# Designing a helical minibinder against an Arthrobacter DUF6262 protein

The site on this DUF6262 family protein from Arthrobacter posed two chemical problems at once. One region exposed nonpolar side chains along helical surfaces, while another was crowded with arginine, lysine and acidic residues. A binder had to cover the first without leaving charges stranded in the second.

Target sequence: MRGNPENLRQAARAKHDAALLRAEKGLKAVLRAQEPVTFEGVAAAGGVSKDFLYRIPELRARITKLREQQLPTRRTFITSQYAEASELDTSSIVRTLTAKLATERASHRQELAELNQALAAAHGQILALKRRLPNAESGDGHHISG

Starting 86-residue minibinder: SVEEFLEQIDILLDLDVDRIDIIKEILKLAKGVENINILKFLFVLAKEVYDEMPEYSEENDRIYKEVKEKFEELIEELEEEEEEES

The two are predicted to dock like this:
Amino acid sequence: MRGNPENLRQAARAKHDAALLRAEKGLKAVLRAQEPVTFEGVAAAGGVSKDFLYRIPELRARITKLREQQLPTRRTFITSQYAEASELDTSSIVRTLTAKLATERASHRQELAELNQALAAAHGQILALKRRLPNAESGDGHHISG
Amino acid sequence: SVEEFLEQIDILLDLDVDRIDIIKEILKLAKGVENINILKFLFVLAKEVYDEMPEYSEENDRIYKEVKEKFEELIEELEEEEEEES
């Protein structure tokens, strides 16, 4: 009886609905425990994958909204770690990290621009060579300008 | 100041850079750190960046697990060193 398309679809719907129920219970459990809401934490509490949570639009939106509401609490925790570490050293490290990543992004964008220019130049050379062919009929039957 | 620090965090998170690359760079900086409180701060920052990922990726999940394990090793090594020196 396996391989019947309707039975497979019905089993998939039942599995999906069960996972949805577990995910909702997992989210409620995290909230009752007053734990930070994360996709990983909700997935663990509900016995579902993180992938499932991201694929269900309503759950994804609820988790995202709850995380936004908890932002002040998460920021307070980060600042407590900042206070325990040297303020000067910590600020210097974050600035260094930001500057390095920004520099690498700018360099990557420059490389892409140079590659695009080289590609355009190569394309132009190909077109120029095609115009020099005595019998372009075997190609595509029309002349391409540009 | 705390306000200036939070602005620096916002600037970092607003960069048009894949969040997994931010996490990898945080680990690179962590490997040179000898202060355990700074190392713990970097680990918290990496977790915050990971928890803000907009999409699921099995590969990114695997990469973060490796980063987390490396952070835990670095912290354990420094805790052992501080115990021996005290």
């Amino acid at each position: 009886m396996r391989g019947n398309p309707e039975n497979l679809r019905q089993a998939a719907r039942a599995k999906h609905d069960a996972a949805l129920l577990r995910a909702e219970k997992g989210l409620k459990a995290v909230l009752r425990a007053q734990e930070p809401v994360t996709f990983e934490g909700v997935a663990a509490a509900g016995g579902v994958s993180k992938d499932f949570l991201y694929r269900i639009p309503e759950l994804r939106a609820r988790i995202t909204k709850l995380r936004e509401q908890q932002l002040p609490t998460r920021r307070t925790f980060i600042t407590s770690q900042y206070a325990e570490a040297s303020e000067l050293d910590t600020s210097s490290i974050v600035r260094t990290l930001t500057a390095k990543l920004a520099t690498e992004r700018a360099s990557h964008r420059q490389e892409l621009a140079e590659l695009n220019q080289a590609l355009a130049a190569a394309h132009g050379q190909i077109l120029a060579l095609k115009r020099r062919l005595p019998n372009a009929e075997s190609g595509d039957g029309h002349h391409i300008s540009g | 100041s705390v306000e200036e620090f939070l602005e620096q965090i916002d600037i970092l998170l607003d960069l048009d850079v894949d969040r997994i690359d931010i996490i990898k760079e945080i680990l690179k900086l962590a490997k040179g750190v000898e202060n355990i409180n700074i190392l713990k701060f970097l680990f918290v920052l990496a977790k915050e960046v990971y928890d803000e990922m907009p999409e699921y990726s099995e590969e990114n999940d695997r990469i973060y697990k490796e980063v987390k394990e490396k952070f835990e090793e670095l912290i354990e090594e420094l805790e052992e060193e501080e115990e021996e020196e005290s």

All structures were predicted, and every binding outcome was computed from their interfaces rather than measured. Each mutant was made from the baseline, the best design up to that point, and compared with it. All replacements were in the binder.

## Helix 1 and the region around target Lys50

Q8L raised predicted affinity. In binder helix 1, Gln8 had only grazed target Val94, Arg95 and Thr98, whereas leucine packed against target Thr90 and Val94. A nonpolar side chain probably suited this surface better than an amide. The pose also shifted, bringing binder Phe5 onto target Leu88 and Thr90 at the cost of some helix 2 contacts. This mutant became the baseline.

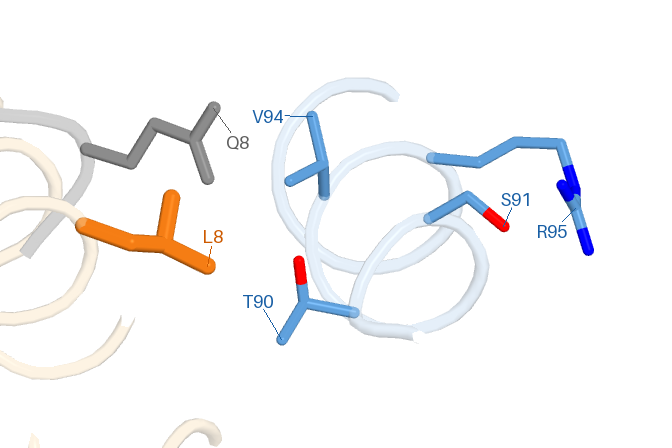
Q8L beside target Thr90 and Val94, with the old side chain gray, the new one orange and target residues blue. The close-ups each come from a single predicted structure, whose polar contacts are dashed; the text follows the consensus of the predictions, so the two can differ.

E3Q+Y50D scored above the baseline. In binder helix 1, Gln3 hydrogen-bonded to target Thr79, where glutamate had simply rested. In helix 3, Asp50 formed a salt bridge with target Lys50, which tyrosine had hardly reached, although it also lay near the like charge of target Glu40. Either new polar pairing could have helped, and both replacements were carried forward.

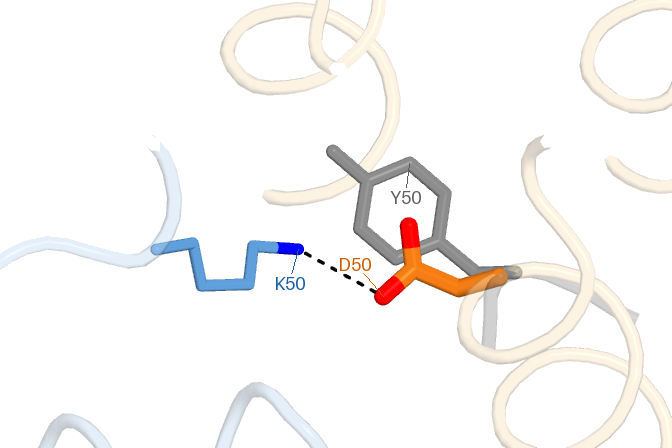
Y50D with target Lys50.

With I22F+L42I+D51R, predicted affinity fell sharply, and no reliable pose emerged. Binder Ile22 and Leu42 had packed against target Leu97 and Leu88, respectively. Binder Asp51 had paired with target Arg67 and hydrogen-bonded to the backbone of target Phe39. Reversing that charge was a plausible cause, but the two changes in nonpolar shape could also have contributed.

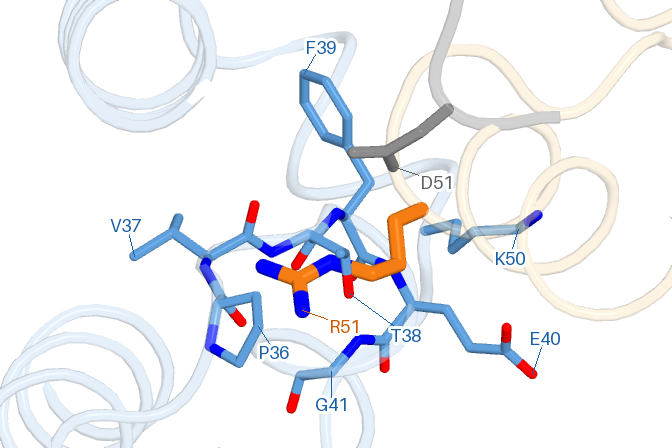
D51R laid onto the earlier design's pose, near target Thr38, Phe39 and Glu40.

## Helices 2 and 3 on the nonpolar surface

F41K scored far below the baseline. In binder helix 3, Phe41 had nestled among target Ile78, Tyr82, Ala85 and Leu88. Lysine found a salt bridge to target Glu84 and backbone hydrogen bonds at target Gln81 and Tyr82, but the pose moved and binder Val2 lost several partners. The new polar contacts apparently could not make up for a ring buried in a hydrophobic patch.

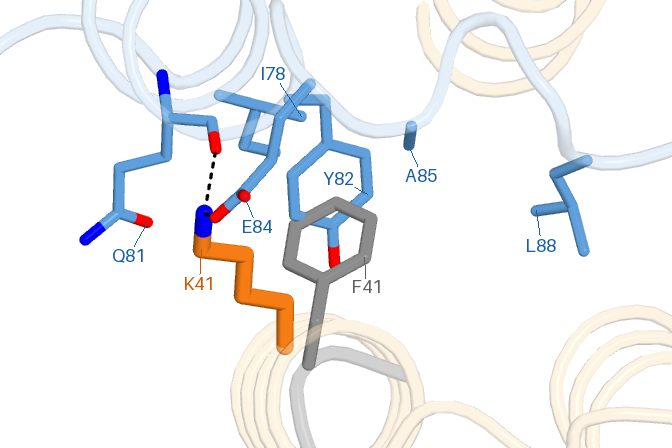
F41K among target Ile78, Gln81, Tyr82, Glu84, Ala85 and Leu88.

Predicted affinity fell with E25F. Glu25, in binder helix 2, had lain against target Thr96 and Leu97, while phenylalanine touched target Leu97 and Glu104. In the shifted pose, binder Val2 lost target Ala83 and Ala85, and binder Phe5 lost target Leu88. The ring may have been accommodated at the expense of helix 1 packing.

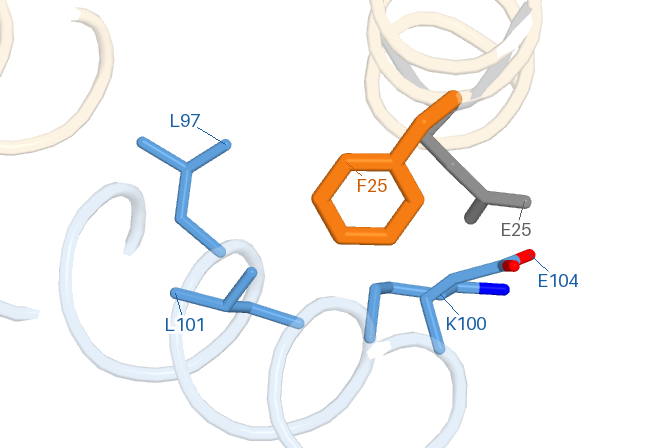
E25F near target Leu97, Lys100 and Glu104, with the old binder laid onto the new pose.

L42V brought a large fall in predicted affinity. Leu42, in binder helix 3, had reached target Leu88, and the shorter valine met target Ile93 instead. The binder moved, and its Val2 left target Ile78, Tyr82 and Ala83. Valine branches close to the backbone, as did the isoleucine tried here earlier, so leucine's shape and greater preference for helices may have mattered.

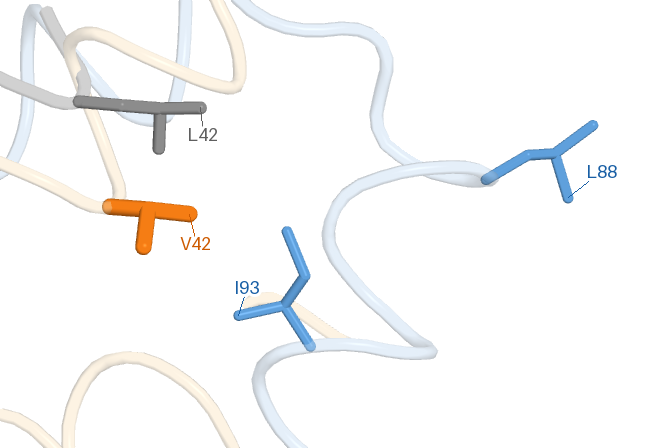
L42V with target Leu88 and Ile93.

## Along helix 1 and the start of helix 3

L12I+D18P scored well below the baseline. Leu12, in binder helix 1, had packed on target Leu97, but isoleucine only brushed target Leu97 and Leu101, and the pose changed. Binder loop position 18 had no stable target contact with either residue. Looser packing or a loop constrained by proline could each have been responsible.

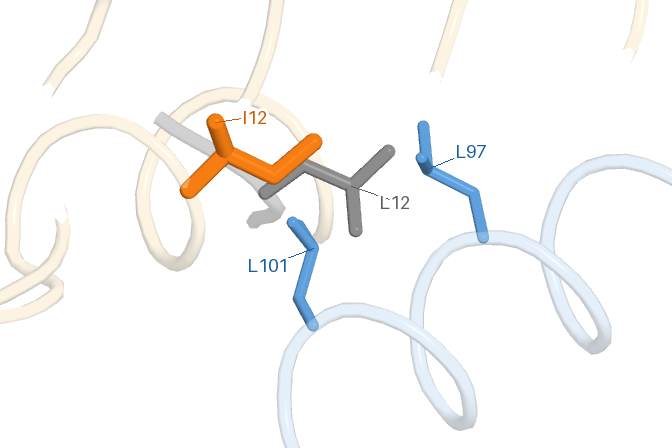
L12I beside target Leu97 and Leu101.

For F5I+E52N+M53Q, predicted affinity rose. In binder helix 1, Phe5 had contacted target Leu88, Thr90 and Ile93, and isoleucine kept the latter two while trading Leu88 for Val94. At the end of binder helix 3, Asn52 gave up the glutamate's salt bridge to target Arg67, while Gln53 in the following loop preserved the backbone hydrogen bond to target Tyr54.

The pose shifted, placing binder Leu8 on target Leu97 and binder Ile11 and Leu12 on target Leu101, although binder Val2 lost contacts. Better seating of helix 1 may have outweighed the losses, but no replacement was tested alone. All three entered the baseline.

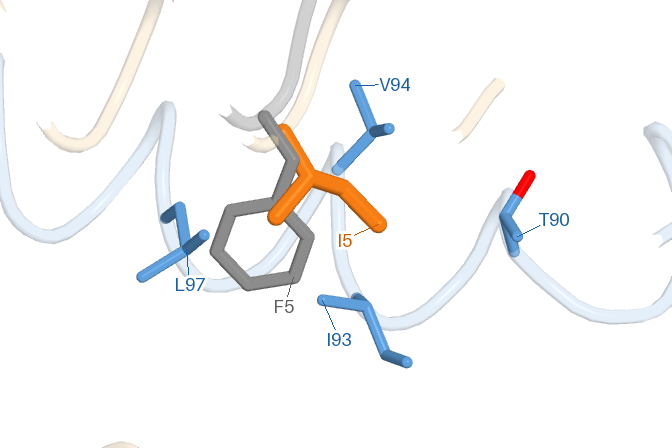
F5I near target Thr90, Ile93 and Val94, with the old binder laid onto the new pose.

I38L left predicted affinity about level. Ile38, early in binder helix 3, had touched target Ala85 and Asp89, and leucine touched target Asp89 and Ile93. The exchange seemed to swap one contact for a comparable one, and the baseline kept isoleucine.

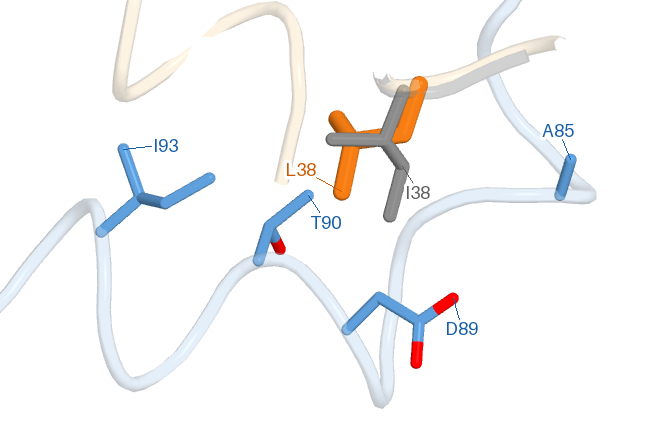
I38L among target Ala85, Asp89 and Ile93.

L39A+E85A scored about the same as the baseline and was not kept. Neither binder position, in helices 3 and 4 respectively, made lasting contact with the target before or after replacement, consistent with the lack of effect.

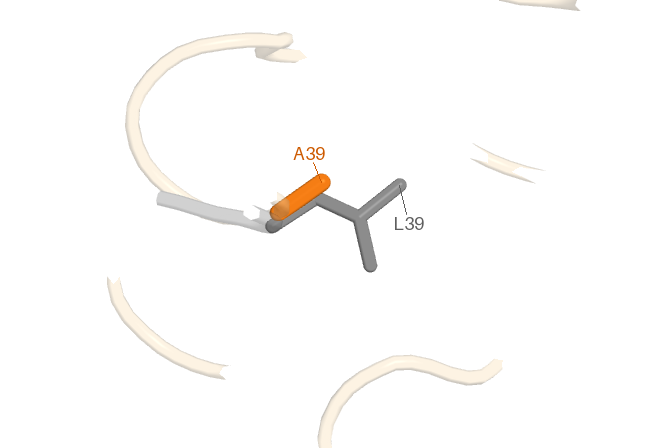
L39A, with no target residue close enough to be drawn.

## The target's arginines, the binder's loop and the flanking helices

L6T+D10Q lowered predicted affinity. Both positions in binder helix 1 had engaged target Arg75, Leu6 by packing and Asp10 through a salt bridge. Threonine scarcely reached it, and glutamine made no steady contact. Arginine offers both a nonpolar stem and a charged tip, and this mutant probably suffered from releasing the two together.

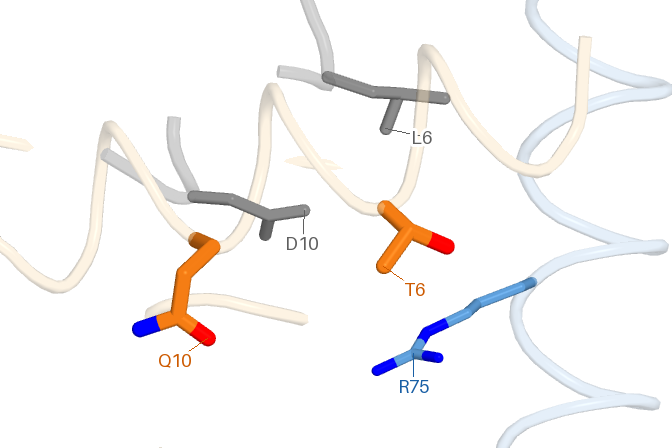
L6T and D10Q beside target Arg75, with the old binder laid onto the new pose.

V2A+E48G+Y56I scored far below the baseline. Ala2 lost the hold of binder Val2 on target Tyr82. In binder helix 3, Gly48 removed the salt bridges to target Arg74 and Arg75 and may have loosened the helix. In the loop beyond, Ile56 kept the tyrosine's contacts with target Asp51 and Tyr54 but not Lys50. A new salt bridge from binder Asp51 to target Arg74 evidently did not compensate.

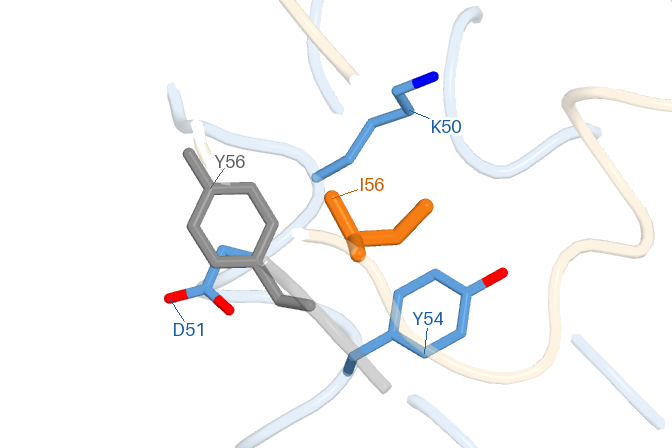
Y56I near target Lys50, Asp51 and Tyr54.

Predicted affinity dropped with L12V+V44S. Binder Val12 barely reached target Leu101, which leucine had covered, and Ser44 in binder helix 3 lost the valine's packing on target Ile78. Both replacements withdrew nonpolar surface from hydrophobic partners, a likely reason for the decline despite new contacts from binder Ile9 and Leu13.

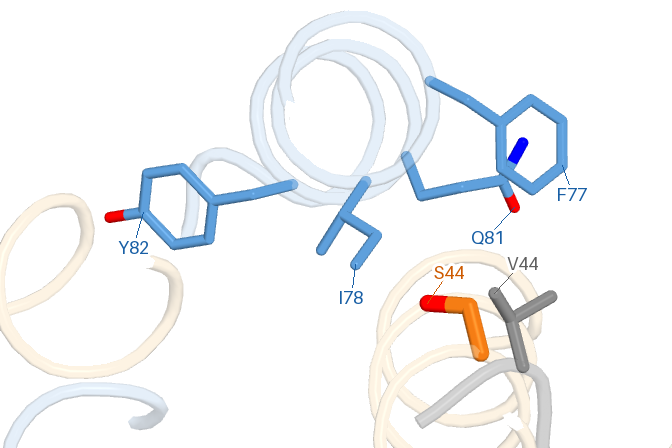
V44S near target Phe77, Ile78 and Gln81.

E48P sent predicted affinity down steeply and yielded no trustworthy pose. Like glycine before it, proline removed the binder carboxylate that had bridged target Arg74 and Arg75. Both residues also disfavor helices, so lost charge could not be separated from disruption of binder helix 3.

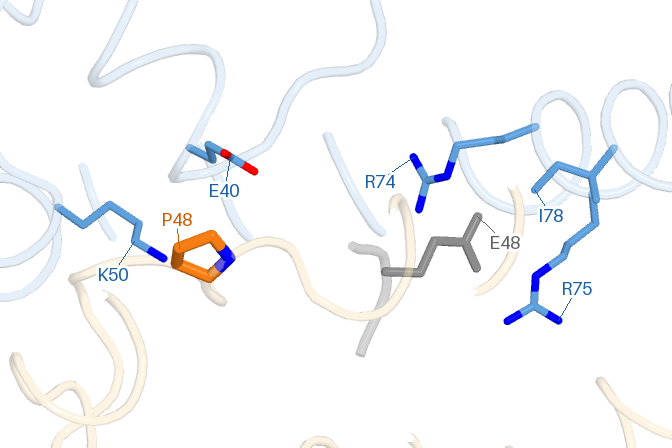
E48P laid onto the earlier design's pose, near target Arg74, Arg75 and Ile78.

L12F+P54A+Y56K scored far below the baseline. Binder Phe12 extended its contacts from target Leu101 to Leu97 and Lys100. In the binder's loop, Ala54 lost the backbone hydrogen bond to target Arg60, and Lys56 lost the tyrosine's packing on target Tyr54 while placing a positive charge near target Lys50. The loop changes offered the readier explanation, though the extra bulk at position 12 could not be cleared of blame.

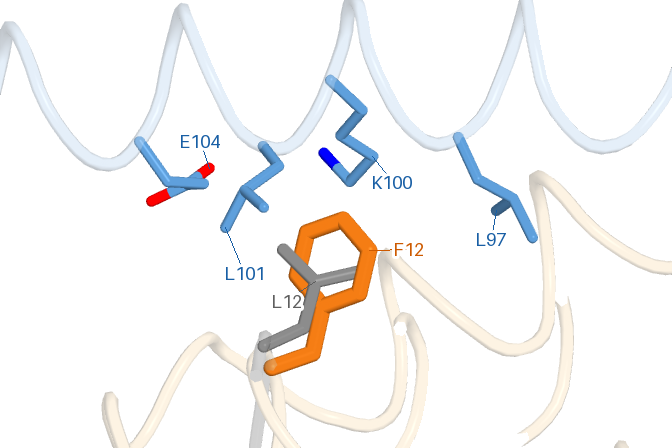
L12F among target Leu97, Lys100 and Leu101.

With E25R+E55D+Y56A, predicted affinity fell a long way. Binder Glu25 had rested against target Lys100, whereas arginine only skimmed target Thr96. In the binder's loop, Asp55 gained a salt bridge to target Arg60 that glutamate had lacked, but Ala56 retained only target Tyr54, losing Lys50 and Asp51. Every mutant lacking binder Tyr56 had lost part of this contact, suggesting a role for the broad ring, although each carried other replacements.

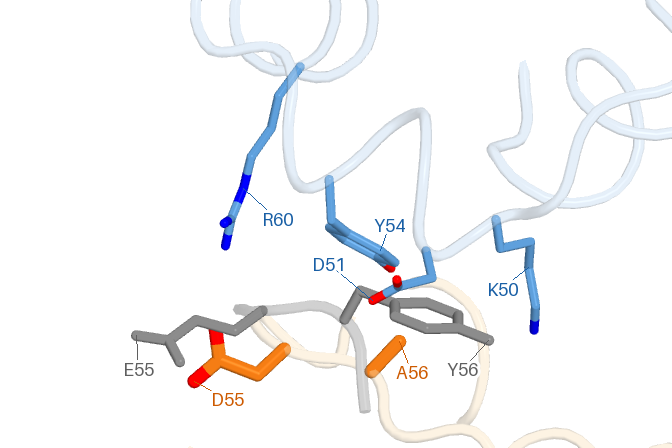
Y56A and E55D near target Lys50, Asp51, Tyr54 and Arg60.

V2Y+L8V+N37R scored below the baseline. Binder Tyr2 stayed on target Tyr82, and binder Arg37 packed against target Glu84 and Ala85, where asparagine had made little contact. Binder Val8 met target Thr98 and Leu101 in place of the leucine's partners, Val94 and Leu97. Farther away, binder Asp51 lost its bonds to target Phe39 and Arg67. Either loss could have contributed, and the contacts did not reveal which replacement was responsible.

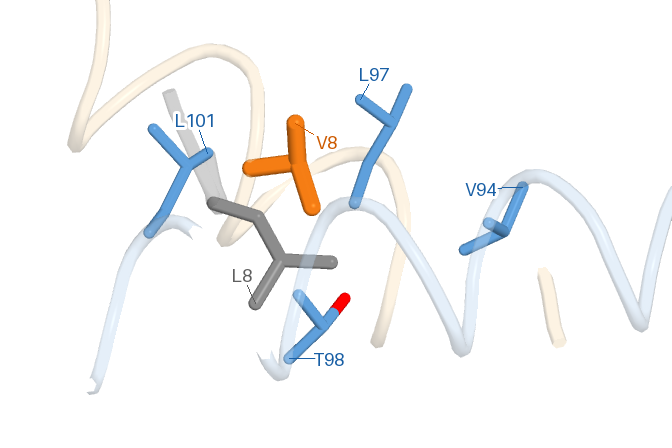
L8V among target Val94, Leu97, Thr98 and Leu101.

## What the target favored

The best design carried E3Q+F5I+Q8L+Y50D+E52N+M53Q. It scored far above the starting design and had a confidently predicted interface.

Final sequence: SVQEILELIDILLDLDVDRIDIIKEILKLAKGVENINILKFLFVLAKEVDDNQPEYSEENDRIYKEVKEKFEELIEELEEEEEEES

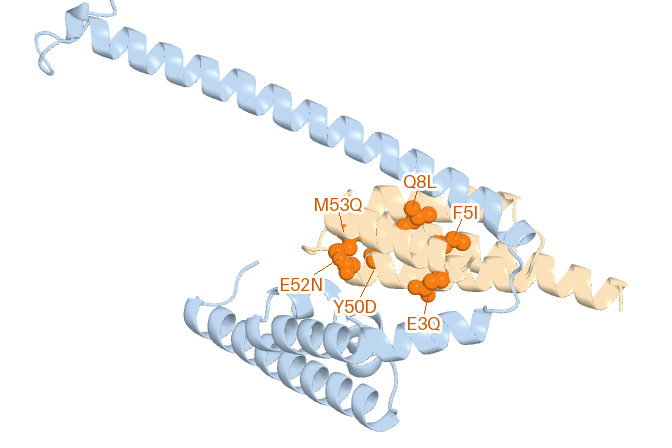
The final complex, with the target pale blue, the binder pale orange and side chains that differ from the start as orange spheres.

The predictions favored aliphatic side chains at binder positions 5, 8 and 12, along the target surface formed by Thr90, Ile93, Val94, Leu97 and Leu101. Single replacements gave the clearest support for binder Leu8, for Phe41 against target Ile78 and Tyr82, and for Leu42, which ended up against target Ile93. Binder position 38 accepted either isoleucine or leucine.

In the charged region, the favored arrangement put acids opposite the target's bases: binder Asp10 at Arg75, Glu48 at Arg74 and Arg75, Asp50 at Lys50, and Asp51 at Arg67. It also kept binder Pro54 by target Arg60 and binder Tyr56 across target Lys50, Asp51 and Tyr54. Most of this evidence came from combined replacements and was less certain.

The predictions argued against a charge at binder position 41, a shorter branched residue at 42, a ring at 25 and a helix breaker at 48. More tentatively, they disfavored replacing Leu12 or Tyr56, or putting a positive charge at 51. New salt bridges did not rescue mutants that had given up established packing.